The binder covers an exposed β-strand of a gammaproteobacterial heat shock protein, together with the neighboring helix and the loops that follow each. The surface offers backbone hydrogen bonds along the strand edge, a hydrophobic patch beside it, and several basic side chains around the rim. All structures and binding effects described here are computed, and however plausible, none has been measured.

Target sequence: MKEKSSVEVRLDKWLWAARFYKTRAMAREMIEGGKVHYNGQRSKPSKIVELNATLTLRQGNDERTVIVKAITEQRRPAQRSRRSV

Starting design, a 93-residue minibinder: EEEEERELLERGERLAKRIQARLAERFKKVAYLEPAHIDRDKNGEPVVVMNILTEDEKGILYALYLTFGPEYLDEDEPTDEEIDEMLDEIFNQ

Predicted starting complex, target first:
Amino acid sequence: MKEKSSVEVRLDKWLWAARFYKTRAMAREMIEGGKVHYNGQRSKPSKIVELNATLTLRQGNDERTVIVKAITEQRRPAQRSRRSV
Amino acid sequence: EEEEERELLERGERLAKRIQARLAERFKKVAYLEPAHIDRDKNGEPVVVMNILTEDEKGILYALYLTFGPEYLDEDEPTDEEIDEMLDEIFNQ
């Protein structure tokens, strides 16, 4: 079981944040309208986006494939600096 | 306060450009979305959020949703090697 404790992003928020749609409400409409497939299937706006998920997005007559490679909070390596205190 | 968040965002924007430059060495096409922005985690602490898209030769987009807190974006900016290590972990699994 992977630990993914601090960053969970809903599909509708992720699509809006990634600028595929101009508003979160629009992202919800596209998901519910079947314009967004998650791993080959229709999904819900509340779906939590998972690492390595494949998204298929229809934008007009165009279809784009997007692979989610990172949904992470980045942290500095834990290291002691003799000068940091 | 507002000055601290402004400095955080400025550091995040510099980091985003550096990440984009290093991705351009790894991929033949790089798309960079709008500049990073400030959001808040569930504890109310500010974080910088950035969304980066890069494209391979087959036209597949790879999306990175990255958040960086103040302890990451302090005065000691990450080195290029640290950035490369982060990207290696992302793309090498």

The binder's fourth strand pairs with the target backbone from T65 to Q74. Binder L53, A63 and Y65 meet the hydrophobic patch, which includes target V9, W14, F20 and I71. Binder E34, D39, E55 and D74 form salt bridges with target R19, K13, R64 and R76, respectively. Mutations are always in the binder, and each variant is made from and compared with the running best, initially the starting design.

## Variant 1: Y62→I and L64→I

Y62→I and L64→I, both in the pairing strand, together seem to hurt predicted binding. Binder Y62 lies against target I67 and K69, whereas isoleucine keeps only K69. Binder position 64 loses its hold on target A70, the binder shifts, and its backbone hydrogen bond to target Q74 disappears. The β-branched side chains may lack the necessary reach, though neither mutation can be blamed alone.

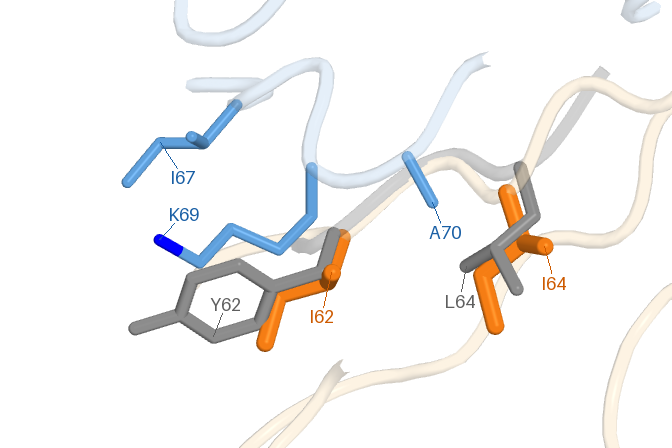
Y62→I and L64→I are shown with target I67, K69 and A70, with old side chains gray, new ones orange and target residues blue. Each close-up shows one of several predicted models, with close polar atoms joined by dashes; only those that persist from model to model count as bonds in the text.

## Variant 2: A63→G and F68→M

Predicted binding after A63→G and F68→M is about the same. Glycine keeps the strand's hydrogen bonds to target I67, K69 and A70 but lacks the methyl group that touches target W14. Methionine only grazes target Q74, against which the phenylalanine rests. Gains elsewhere, including a salt bridge from binder K42 to target E8, may offset these losses. The pair is not kept.

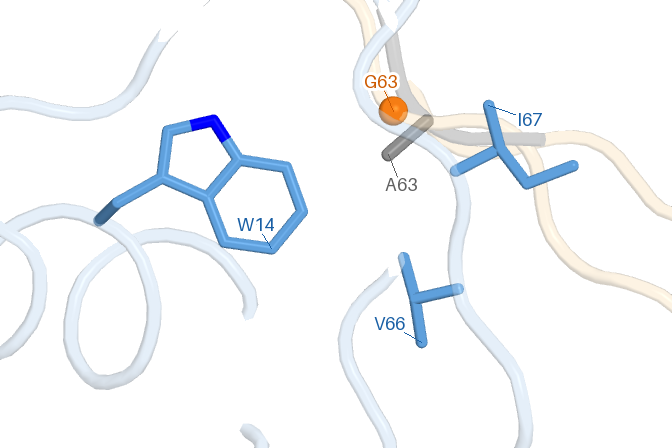
A63→G is shown with target W14, V66 and I67.

## Variant 3: L33→A

With L33→A, the binder is predicted to grip the target about as well as before. Neither side chain at this loop position makes a steady target contact, which probably explains the tolerance. The starting design remains the running best.

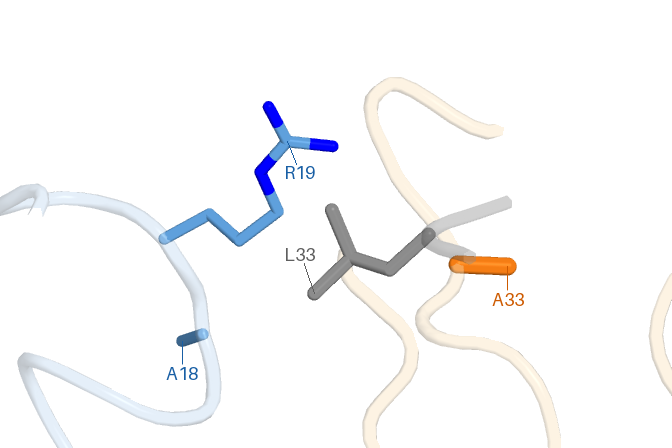
L33→A is shown with target A18 and R19.

## Variant 4: E55→R

E55→R pushes predicted binding downward. Binder E55, in the third strand, forms a salt bridge with target R64. Arginine removes the bridge and puts a positive charge where a negative one complements the target. The binder also moves, and its Y72 leaves target Q74 and R75 at the far end of the interface.

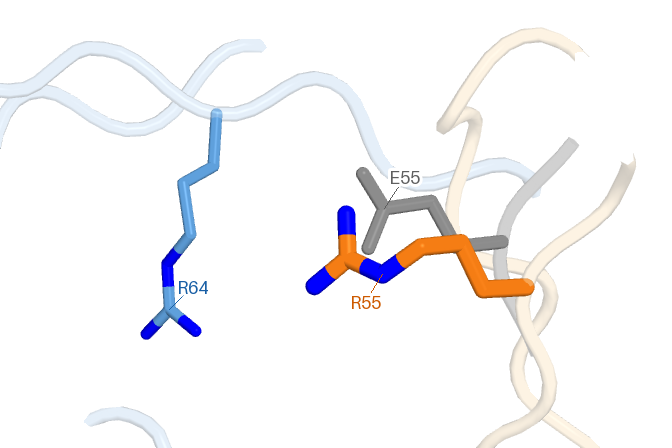
E55→R is shown with target R64.

## Variant 5: E55→D and L66→Y

E55→D with L66→Y seems to hurt predicted binding. Aspartate keeps the charge but loses the bridge to target R64, perhaps because it is one methylene shorter. Tyrosine in the pairing strand touches target A70 as well as Q74, but the binder is displaced, losing its E34 bridge to target R19 and its Y72 contacts with target Q74 and R75. Both replacements of E55 thus accompany a broken bridge, although the tyrosine may also contribute here.

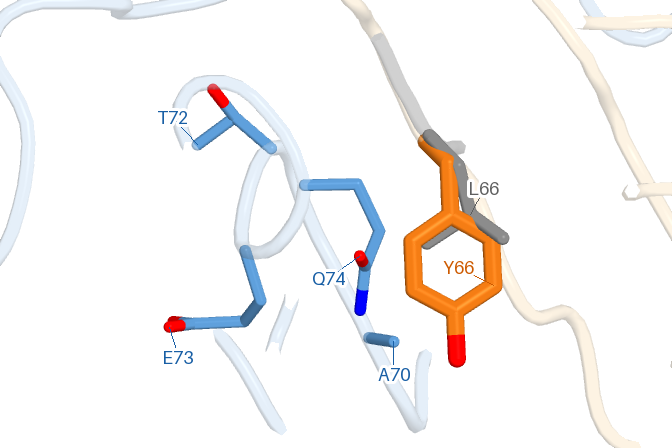
L66→Y is shown with target A70, T72, E73 and Q74.

## Variant 6: E34→G and T67→E

Predicted binding after E34→G and T67→E is stronger. Glycine gives up the loop's salt bridge with target R19. Glutamate keeps the strand's backbone bonds to target T72 and Q74 and reaches target V7, although it lies near the like charge of target E73. Elsewhere, binder H37, L61 and Y65 gain contacts with target W16, F20 and V7, respectively. The added packing plausibly outweighs the electrostatic costs, but the credit cannot be divided between the mutations. Both are carried forward in the new running best.

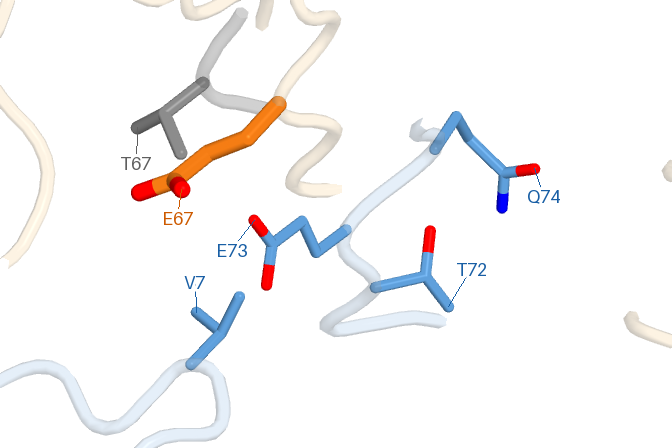
T67→E is shown with target V7, T72, E73 and Q74.

## Variant 7: I60→Y

With I60→Y, the binder is predicted to grip the target worse. Binder I60 rests against target I67 near the start of the pairing strand, while tyrosine finds no lasting contact. Binder L53 and L61 both leave target F20, and L61 loses its backbone bond to target T65. The larger ring appears to unseat this end of the strand.

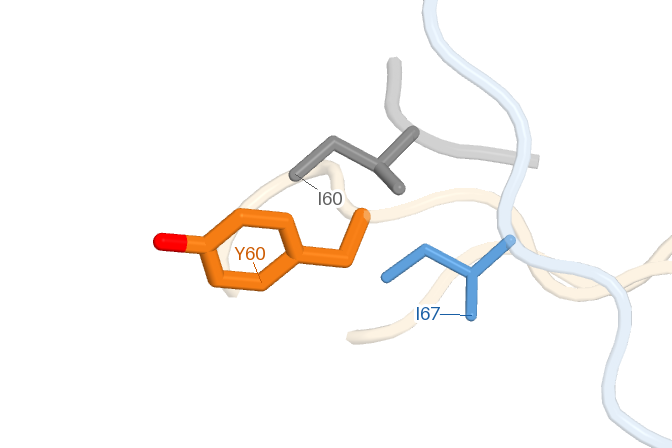
I60→Y is shown with target I67, with the old binder overlaid on the new pose.

## Variant 8: Y72→K

Y72→K lowers predicted binding. In the loop after the pairing strand, binder Y72 lies against target Q74 and R76, whereas lysine only brushes target R75 and R76. Binder Y65 also loses its backbone bond to target T72. An aromatic ring can lie along an arginine side chain, while a lysine is likely to be repelled.

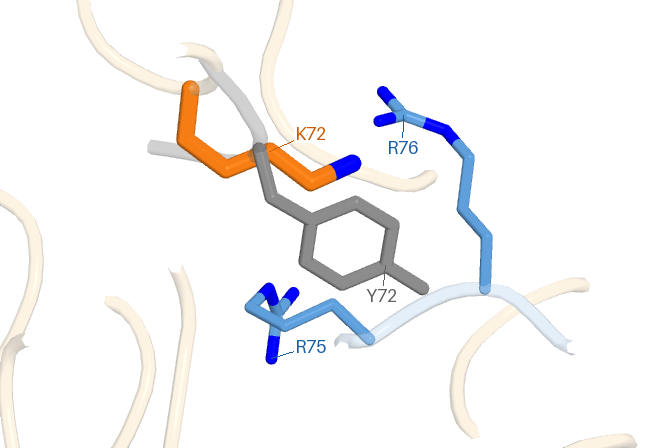
Y72→K is shown with target R75 and R76, with the old binder overlaid on the new pose.

## Variant 9: G59→H

G59→H seems to hurt predicted binding. Binder G59, at the start of the pairing strand, has only a marginal contact with target T65, and histidine has no steady one. The binder repositions, losing the salt bridges from its D41 and E71 to target R75 and the backbone bond from its G69 to target Q74. Local contacts do not explain these distant losses, though glycine may permit a backbone shape that histidine disfavors.

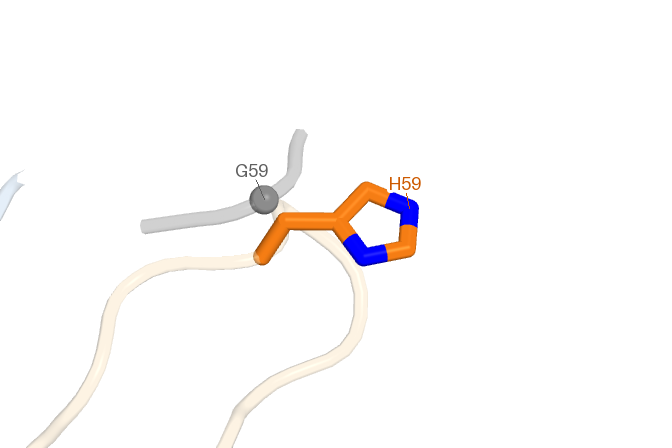
G59→H is shown, with no target residue close enough to be drawn.

## Variant 10: E77→A

Predicted binding after E77→A is weaker. Both side chains at this loop position scarcely reach target R76, so direct contact explains little. Binder D76 loses its contact with target R76, and binder L61 leaves target F20. The glutamate may help position the loop or attract the basic rim from a distance.

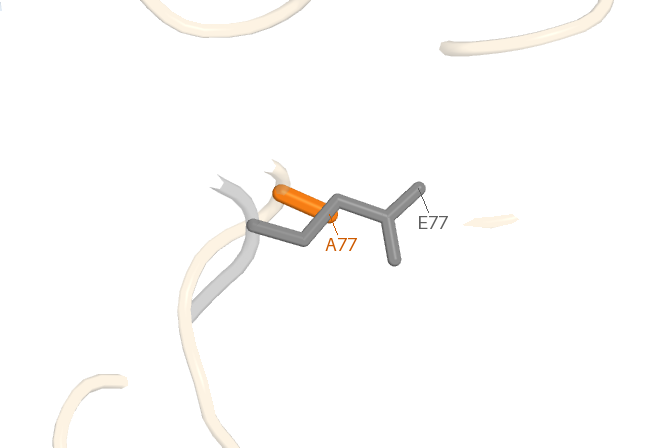
E77→A is shown, with no target residue near enough to appear.

## Variant 11: L64→Q and E77→A

With L64→Q and E77→A, the binder is predicted to hold the target less well. Glutamine trades leucine's nonpolar contact with target A70 for a hydrogen bond to that residue's backbone and a contact with target K69. Binder I90, in the second helix, loses both target residues, and binder D76 again leaves target R76. Since E77→A is unfavorable alone, the glutamine's own effect is uncertain, but its new bond does not rescue the variant.

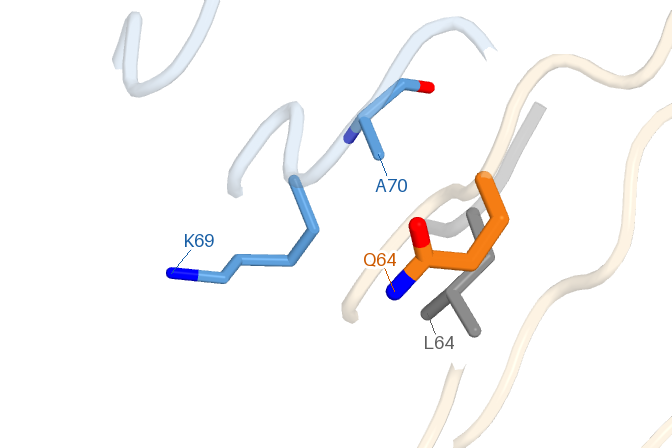
L64→Q is shown with target K69 and A70.

## Variant 12: L64→H

L64→H pushes predicted binding sharply downward. The complex can no longer be modelled with confidence, so no new contacts can be assigned. Binder L64 and I90 both meet target A70 in the running best, and a rigid, polar ring may fit poorly in this nonpolar junction. Isoleucine and glutamine also appear here in less favored variants, but only histidine is tested alone.

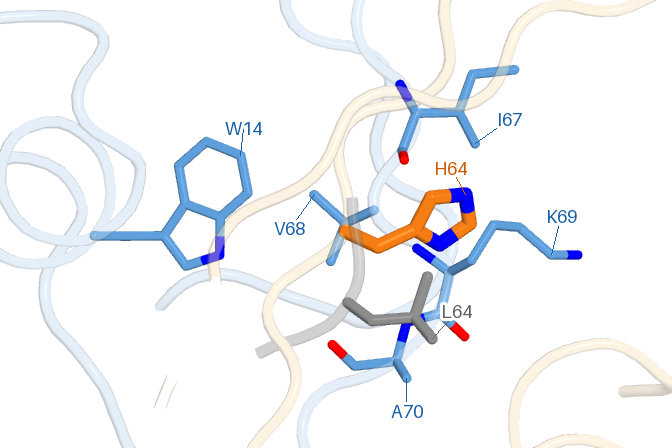
L64→H is shown with target W14, I67, V68, K69 and A70, with the variant overlaid on the earlier design's pose.

## Variant 13: V47→S and E77→D

V47→S with E77→D seems to hurt predicted binding. Serine in the third strand loses valine's faint contact with target R75, while aspartate, like glutamate, stays at the fringe of target R76. Binder D41 loses its bridge to target R75, and binder L61 loses target F20 and its backbone bond to target T65. A new bridge from binder E89 to target K4 does not compensate. Serine's lower strand preference or aspartate's shorter reach could be responsible.

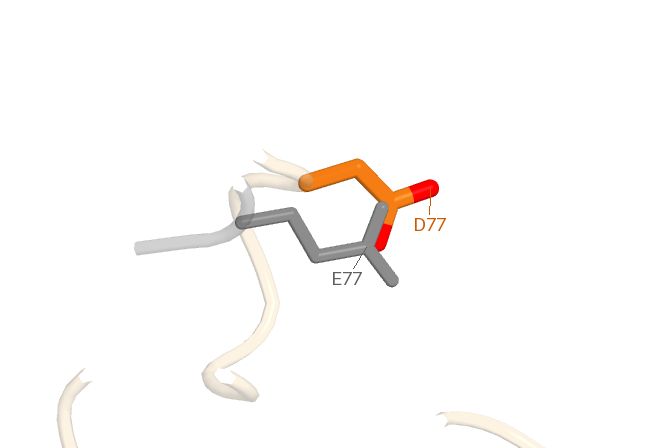
E77→D is shown with the old binder overlaid on the new pose and no target residue close enough to draw.

## Variant 14: D39→Y and F68→Q

Predicted binding after D39→Y and F68→Q is essentially unchanged. Tyrosine in the second strand replaces the salt bridge to target K13 with packing against target K13 and W16, while glutamine hardly reaches target Q74. The binder settles differently, with its E67 now bridging to target K13 and its Y65 and E67 leaving target V7. Gains and losses appear to balance, and the running best is unchanged.

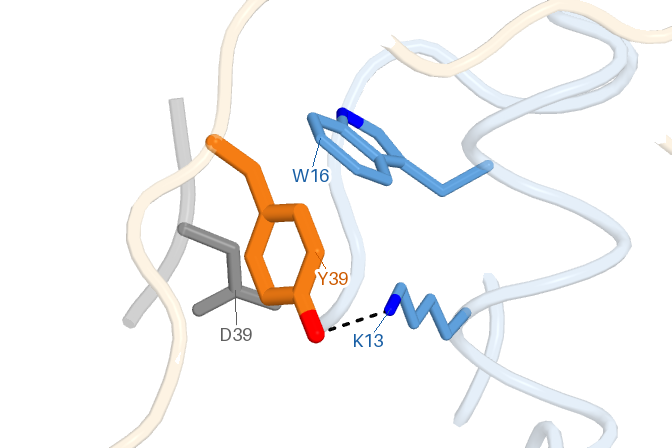
D39→Y is shown with target K13 and W16.

## Variant 15: E45→Y

With E45→Y, the binder is predicted to grip the target worse. Neither side chain at this third-strand position steadily touches the target. The binder nevertheless shifts, separating its H37, D41 and N51 from target W16, R75 and A17, respectively. The effect seems indirect, and the contacts do not reveal its cause.

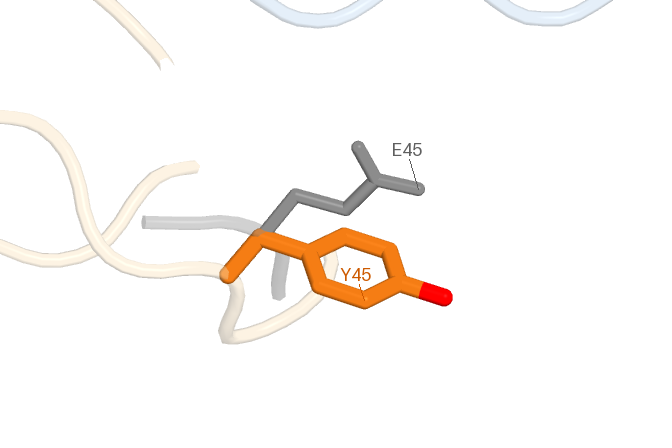
E45→Y is shown with the old binder overlaid on the new pose and no target residue within drawing range.

## Variant 16: D41→E and E82→D

D41→E with E82→D drives predicted binding down. In the second strand, binder position 41 keeps both its bridge to target R75 and its proximity to acidic target E73. In the second helix, the shorter aspartate at position 82 loses the bridge to target R76, and binder E71 also parts from target R75. Both mutations preserve charge, which suggests that its placement matters.

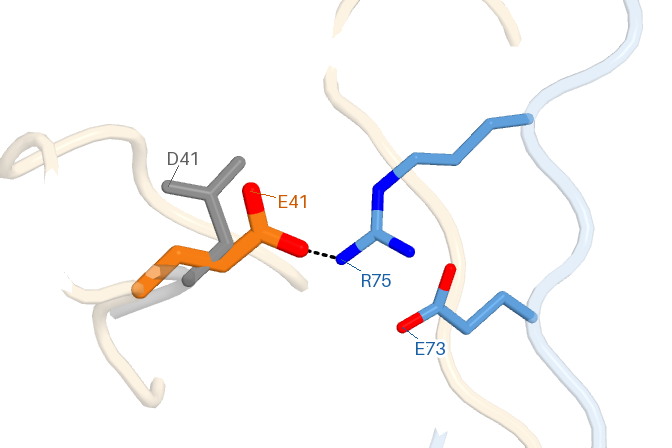
D41→E is shown with target E73 and R75, with the old binder overlaid on the new pose.

## Variant 17: A63→G and E71→I

A63→G with E71→I seems to hurt predicted binding. Glycine again keeps its backbone bonds and loses target W14. Isoleucine removes the loop's bridge to target R75 and its contact with target R76, and neighboring binder Y72 leaves target Q74. Since A63→G is tolerated in variant 2, the lost acid is the likelier cause, although the background and accompanying mutation differ.

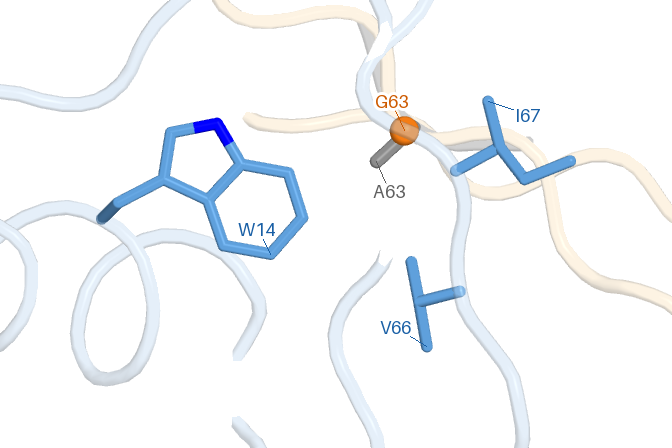
A63→G is shown with target W14, V66 and I67.

## Variant 18: N51→V

Predicted binding after N51→V is stronger. This third-strand position faces target A17 and A18 both before and after the mutation, and the only other change is a lost contact between binder D76 and target R76. The gain therefore probably reflects chemistry: valine suits a strand and meets the alanine methyl groups without burying a polar amide. N51→V joins E34→G and T67→E in the running best.

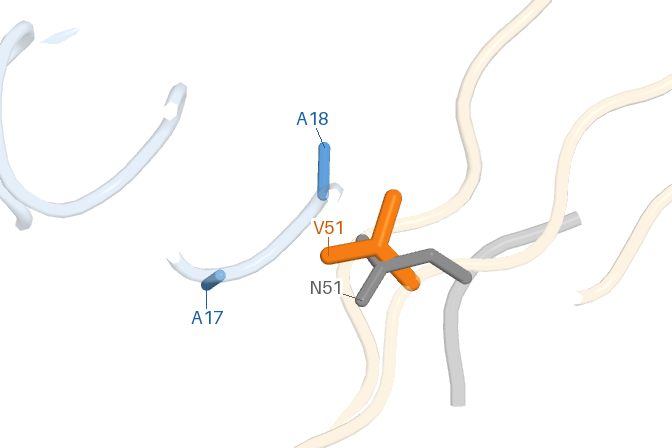
N51→V is shown with target A17 and A18.

## Variant 19: L53→I and T54→V

With L53→I and T54→V, the binder is predicted to grip the target less tightly. Isoleucine still touches target F20, and binder position 54, beside it in the third strand, remains without a steady contact. However, binder P35 loses its backbone hydrogen bond to target R19, and binder H37 leaves target A17. Either mutation may alter how the sheet sits against the target helix, and neither is kept.

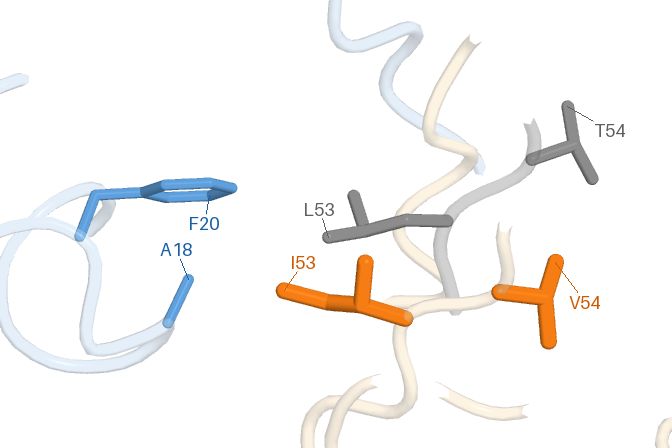
L53→I and T54→V are shown with target A18 and F20.

## Final design

The overall best is variant 18, which carries E34→G, N51→V and T67→E. It is predicted to bind far better than the starting design, and its interface is modelled with confidence.

Final sequence: EEEEERELLERGERLAKRIQARLAERFKKVAYLGPAHIDRDKNGEPVVVMVILTEDEKGILYALYLEFGPEYLDEDEPTDEEIDEMLDEIFNQ

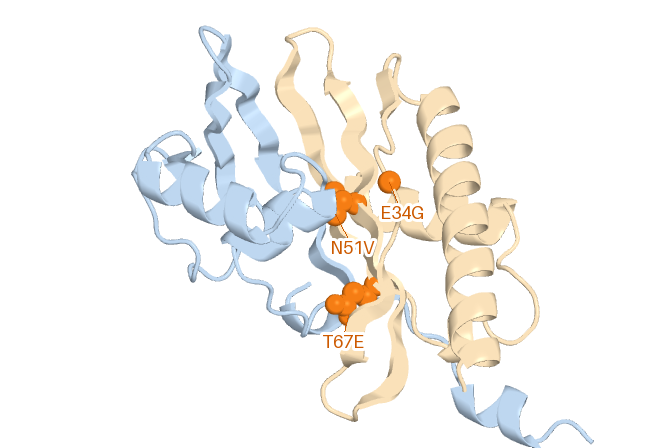
The final complex is shown with the target pale blue, the binder pale orange and side chains that differ from the start as orange spheres.

## What the target wants from a binder

The predictions favor a continuous strand pairing, with binder positions 61, 63, 65 and 67 hydrogen-bonded to the target backbone from T65 to Q74. Along this strand, they favor compact aliphatic side chains at binder I60 and L64, facing target I67 and A70. Binder L61, Y62 and Y65 supply larger packing surfaces, with Y65 covering target V7, V9, W14 and I71. Against the target helix and its following loop, the favored side chains are nonpolar, with binder V51 on target A17 and A18 and binder L53 on target F20.

At the rim, the predictions favor an aromatic residue at binder position 72 and acids long enough to reach the arginines, notably binder E55 for target R64 and binder E82 for target R76. Not every salt bridge appears necessary, since those from binder E34 and D39 can be given up in variants that gain other contacts. Binder positions 33, 63 and 68 also show some tolerance.

The predictions disfavor positive charge at binder positions 55 and 72, rings at 59 and 60, and especially histidine at 64. They also caution against treating binder E45 and E77 as free to change, despite their minimal contact with the target.